# A minibinder against a Sulfurovum flavin reductase-like protein

Target, a flavin reductase-like domain-containing protein from Sulfurovum: MPYKGVLMFNVYETPEKSGHSQPRVAALLACKGNLMAASWHMPISKSPFRYAVAVREENYTHALLHAHGSFTLNFLPYEYYETVDLMGRLHGNECDKFAASKLKSQQVDISGNHLLDASDFIYECNVCDTYTNGDHTVFIADVVRIYVNAHQSKEPLLFLGRGHYAAACKEIMVEKPQ

Starting design, a 78-residue minibinder: SDQEEENAAFVAQFTDDELIELLLAAAERMNADQPDPELRRSRARWRRRQFRRMPSRELRRVARALAPPLREALRAMQ

Computed backbone of the complex, before any changes:
């Protein structure tokens, strides 16, 4: 019933619980032997290419990123949703998350950073700035290398909320007007 | 928890400047297998700058989260 003097919208009363901007691409952040599920990330510069990730202050990864300052963001195919979910539930200061993940990895000789073998692509990142606002710190990073898996063309993993995941369904390509 | 209280007590015995040095020592131990010594030094300079900019509350939260490696770094200094 639009336009009869009644607003078509309701106020959502608990903005801190909002999941309305989902889906988000889910990834695994690897830093100094720890893994964290990460969906709060975005590119923030093209030249130089920079990427940002927001990490909760209470997360063990937050302290590691401050101390180490280098990480990888590993974008796994949809079929790894259980592993990604597990990494988001475990506490890194209480267990070996690499062992728990059962994911194979390799270290880059020149940086020591871990690359997860199952990834479709990986951003290797060096933190160059931080901004803390509210209960998260935004770690701003230079993307110093991008690794692309030549043999994987898999549906990306999308985060819809805790315990809820999806893959992209169907690509729609829009023709450019002349 | 008892572990959280022990970590808080450990951190509380230090000034902010002492915590920064301890955090830098722990970070150096975390990066001991980095093969490029110039990158290690450049990163150490950046970390010092970032820790000095942190409000005390944030610095101490980071230190409490890293209390085990801070204890290891302190032991290695002795």

The site on the target comprised a helix running through Tyr60 to His68, a strand bearing Asn126 to Thr132, and loop residues including Lys32, Glu57 and Ile110. The binder faced it with helices 2, 3 and 4 and their connecting loops. All structures were computed, and every outcome reflects how a predictive model scored the interface, not a measurement.

## Helix 2 and the target helix

The first candidate, M30P, was inferior by the score to the starting design, which remained the baseline. The backbone of binder Met30 had hydrogen-bonded to target Lys32, whereas the proline variant could not be placed with confidence. Proline lacks an amide hydrogen and may have distorted helix 2.

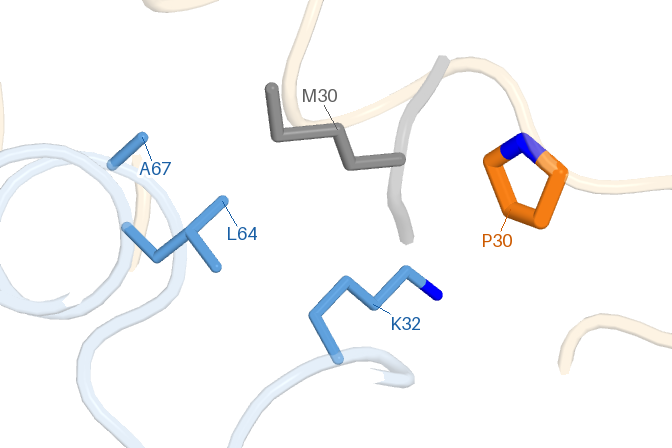
M30P laid onto the earlier pose near target Lys32, Leu64 and Ala67, with the old side chain gray, the new one orange and target residues blue. Only one of the repeated predictions is pictured each time, with dashes for its possible hydrogen bonds; some don't hold up in repeat predictions, and the text doesn't count them.

R47K+E58H scored about level with the baseline and was not kept. Binder Lys47 preserved arginine's hydrogen bonds to the backbone of target Ala67 and His68, though not its packing on Ala67. Binder His58 removed a charge clash with target Glu57 and traded a hydrogen bond to target Thr132 for one to His62. Gains and losses may have cancelled.

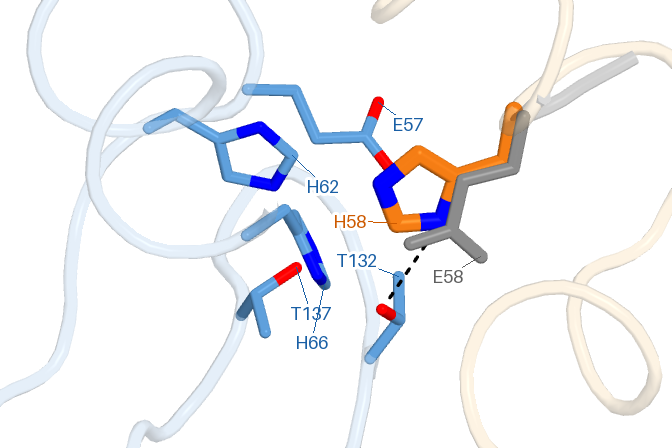
E58H with target Glu57, His62, His66, Thr132 and Thr137.

A27L proved far inferior and was discarded. Binder Ala27 had rested against target Ala67, and with leucine the model found no reliable arrangement of the complex. Two alanines can approach very closely, so the larger side chain probably had no room.

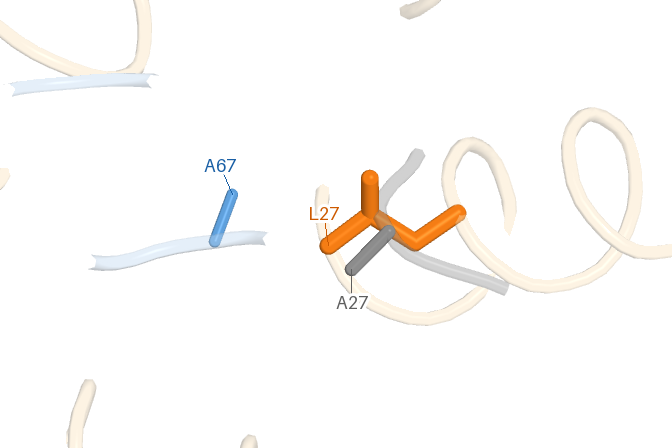
A27L with target Ala67.

## The acidic loop and the strand

With R61I the design became far superior by the score, and this candidate became the baseline. Binder residue 61 packed on target Glu57 both before and after, but binder Arg57 now formed a salt bridge with that glutamate. Removing an arginine beside an acid might seem costly, yet Arg61 had made no salt bridge. The compact isoleucine plausibly kept the packing while giving Arg57 access to the charge.

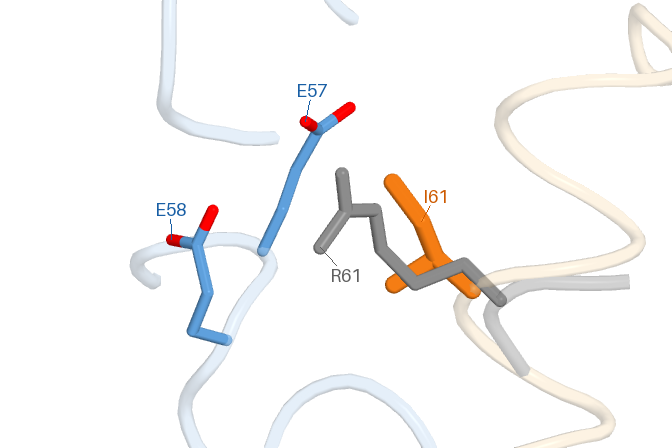
R61I with target Glu57 and Glu58.

W46Y+P69Y was superior in turn and was carried forward. Binder Tyr46 retained tryptophan's packing on target Val127 and Cys128 and extended it to Asp129, while giving up a hydrogen bond to the Cys128 backbone. Binder Tyr69 only grazed target Tyr60, where proline had made no steady contact. A better fit along the strand or the removal of proline from helix 4 could have helped, but neither substitution was tested alone.

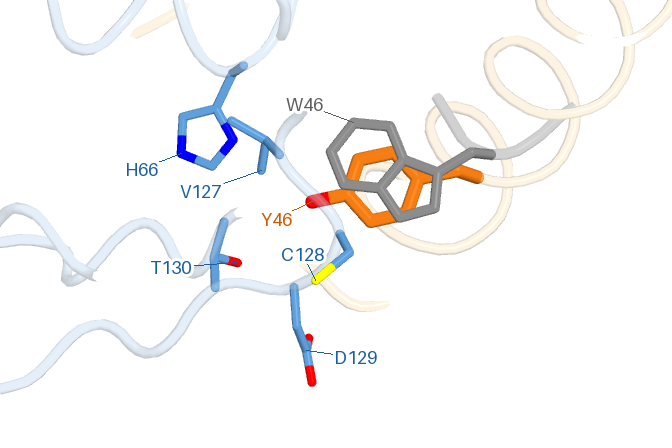
W46Y with target His66, Val127, Cys128, Asp129 and Thr130.

The score placed R43M+E58R below the baseline, which stood. Binder Arg43 had packed on target Gly69, whereas methionine merely brushed Val127. Binder Arg58 turned the repulsion with target Glu57 into a salt bridge but lost glutamate's hydrogen bonds to target His66, Thr132 and Thr137. Either loss may have outweighed the new charge pair.

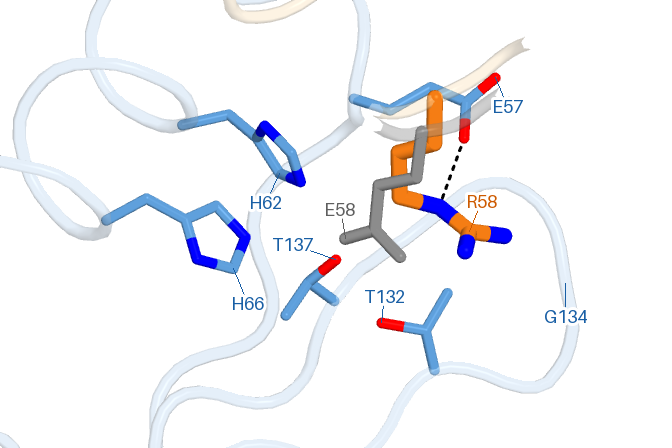
E58R with target Glu57, His62, His66, Thr132, Gly134 and Thr137.

Q50E made no appreciable difference and was set aside. Glutamate at binder position 50 kept glutamine's hydrogen bond to target Thr130, while bringing a negative charge near target Asp129. The shared hydrogen bond apparently mattered more than the charge.

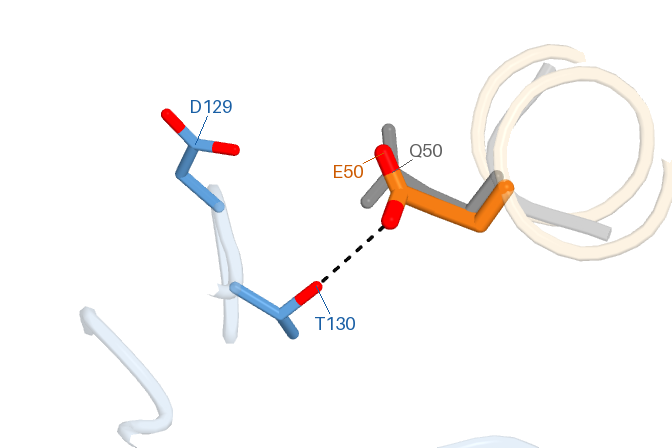
Q50E with target Asp129 and Thr130.

Y69H was likewise on a par with the baseline, so tyrosine stayed. Binder His69 replaced a glancing contact with a hydrogen bond to target Tyr60. That the bond brought no gain suggested a peripheral position with no particular need for tyrosine.

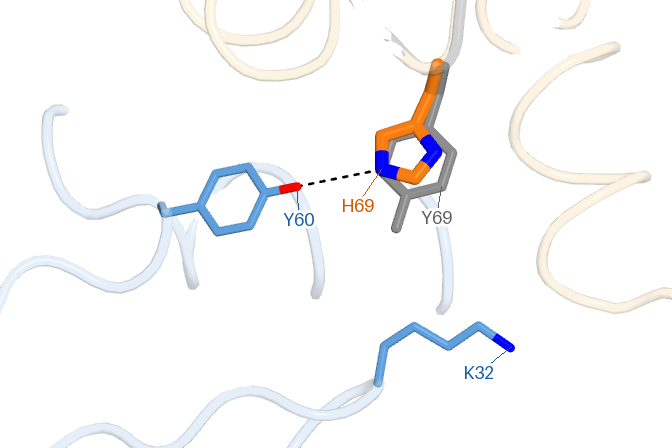
Y69H with target Lys32 and Tyr60.

## The Ile110 loop and the flanks of the site

L39F was superior by the score and became the baseline. Binder Leu39 had no steady partner, but phenylalanine packed on target Ile110 and Ser111. Binder Pro35 also spread its contacts to target Asp109, Ser111 and Gly112. The ring probably bridged a gap that leucine left open, settling this side of the binder against the loop.

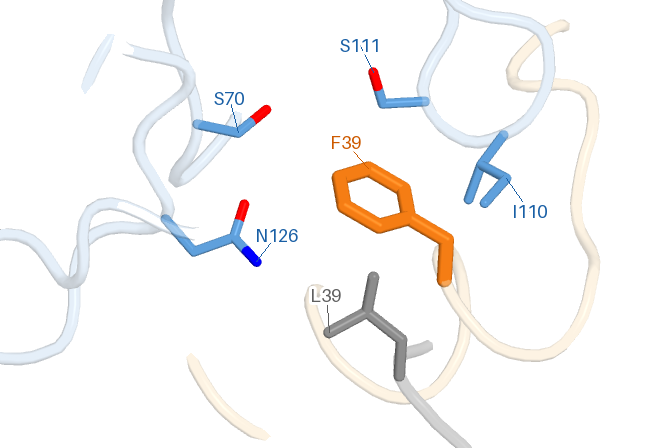
L39F with target Ser70, Ile110, Ser111 and Asn126.

An inferior score followed P35H+R47L, and the pair was dropped. Binder His35 made a backbone hydrogen bond with target Ile110 but gave up proline's broad packing, and binder Phe39 lost its hold on the loop. Binder Leu47 could not reproduce arginine's hydrogen bonds to the backbone of target Ala67 and His68, where carbonyls at the helix end would suit a positively charged donor. With both regions disturbed, the cost could not be apportioned.

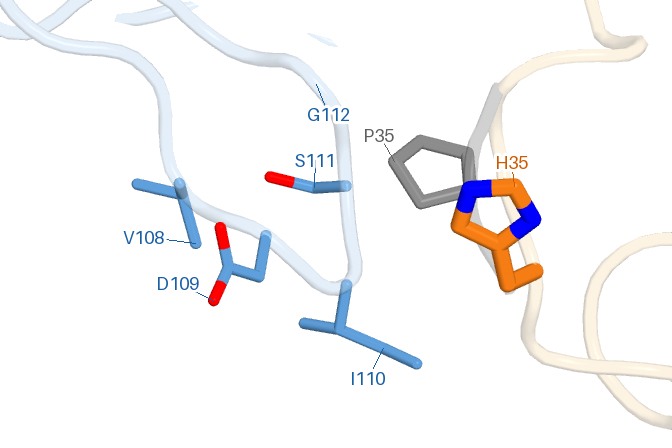
P35H with target Val108, Asp109, Ile110, Ser111 and Gly112.

E58S+L66I also came out inferior and was not adopted. Binder Ser58 relieved the clash with target Glu57 but seemed too short to keep the hydrogen bonds to target His66, Thr132 and Thr137. Binder Ile66 only skimmed target Tyr60, Ala63 and Ala67, whereas leucine had packed on Ala63. Either loosened contact could have been responsible.

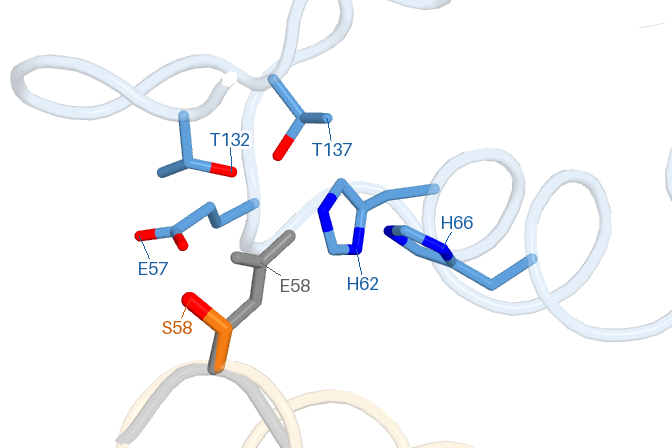
E58S with target Glu57, His62, His66, Thr132 and Thr137.

D33Y was far inferior by the score, and aspartate was retained. Binder Tyr33 packed on target His68 and Ser111 and hydrogen-bonded to the Ser111 backbone, but the salt bridge with target Lys32 disappeared. Binder Asn31 also lost its hydrogen bonds to target Ala67 and His68. The bulky ring appeared to displace a polar network worth more than its own contacts.

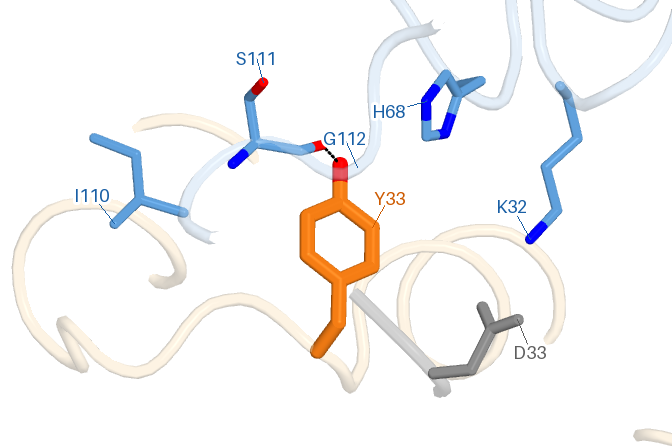
D33Y with target Lys32, His68, Ile110, Ser111 and Gly112.

For V62D the score was inferior, leaving the baseline unchanged. Binder Val62 had packed on target Ala63 and His66. Aspartate still touched Ala63 and formed hydrogen bonds to target His62 and His66, but these probably did not repay the cost of stripping water from a carboxylate.

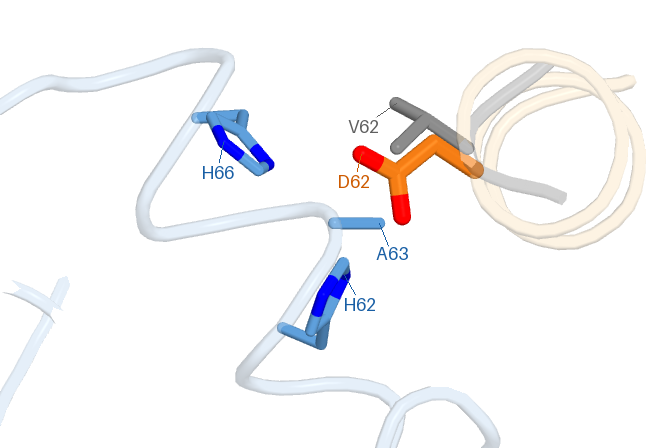
V62D with target His62, Ala63 and His66.

F39W ranked as inferior and was not taken up. Binder Trp39 kept the packing on target Ile110 and Ser111 and reached Asn126 as well. The contacts did not explain the decline, although the larger ring may have fitted less comfortably.

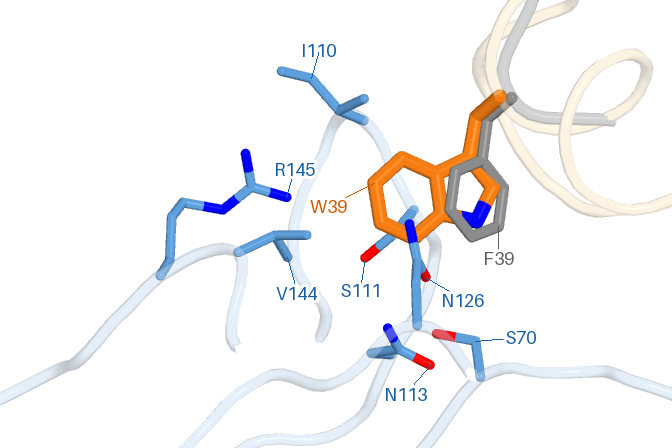
F39W with target Ser70, Ile110, Ser111, Asn113, Asn126, Val144 and Arg145.

I61E, too, was inferior to the baseline and was discarded. Isoleucine's packing on target Glu57 gave way to faint contacts with target Glu57 and Glu58. An acid was presumably a poor neighbour for two more acids.

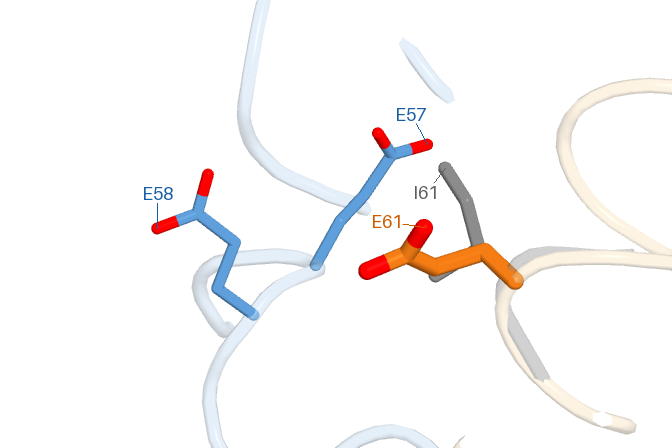
I61E with target Glu57 and Glu58.

## The interface as a whole

The best design carried L39F+W46Y+R61I+P69Y. It was far superior to the start by the score, and its interface was predicted with confidence.

Final design: SDQEEENAAFVAQFTDDELIELLLAAAERMNADQPDPEFRRSRARYRRRQFRRMPSRELRIVARALAPYLREALRAMQ

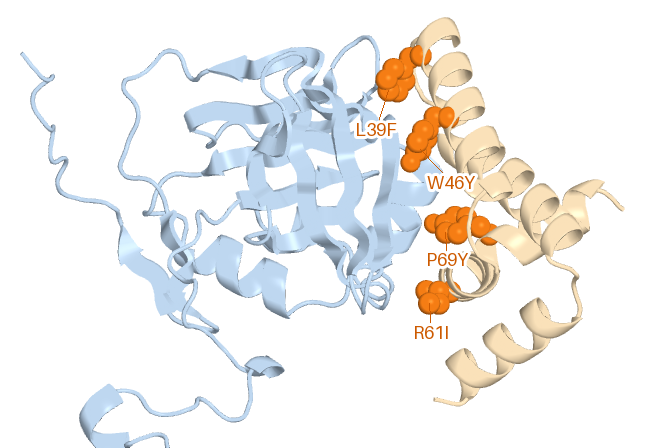
The final complex, with the target pale blue, the binder pale orange and the side chains that differ from the start as orange spheres.

Along the target helix, the predictions favored close, largely nonpolar packing: a small binder Ala27 against target Ala67, and binder Val62 against target Ala63 and His66. Toward the target's loops, they favored binder Ile61 on target Glu57, with binder Arg57 supplying the salt bridge, and binder Phe39, rather than leucine or tryptophan, on target Ile110 and Ser111. They also supported keeping binder Asp33 paired with target Lys32, beside the hydrogen bonds of binder Asn31.

Evidence from paired substitutions was less certain. It pointed to binder Pro35 on the Ile110 loop, tyrosine at 46 along the strand, arginine or lysine at 47 for the target's backbone, and glutamate or histidine at 58 for the polar patch around target Thr132. Binder positions 50 and 69 tolerated the polar alternatives tried.

The predictions disfavored proline at binder position 30, bulk at 27 and 33, and acids at 61 and 62. A new hydrogen bond or a larger contact surface did not by itself improve predicted binding, particularly when it came at the expense of existing packing or charge pairing.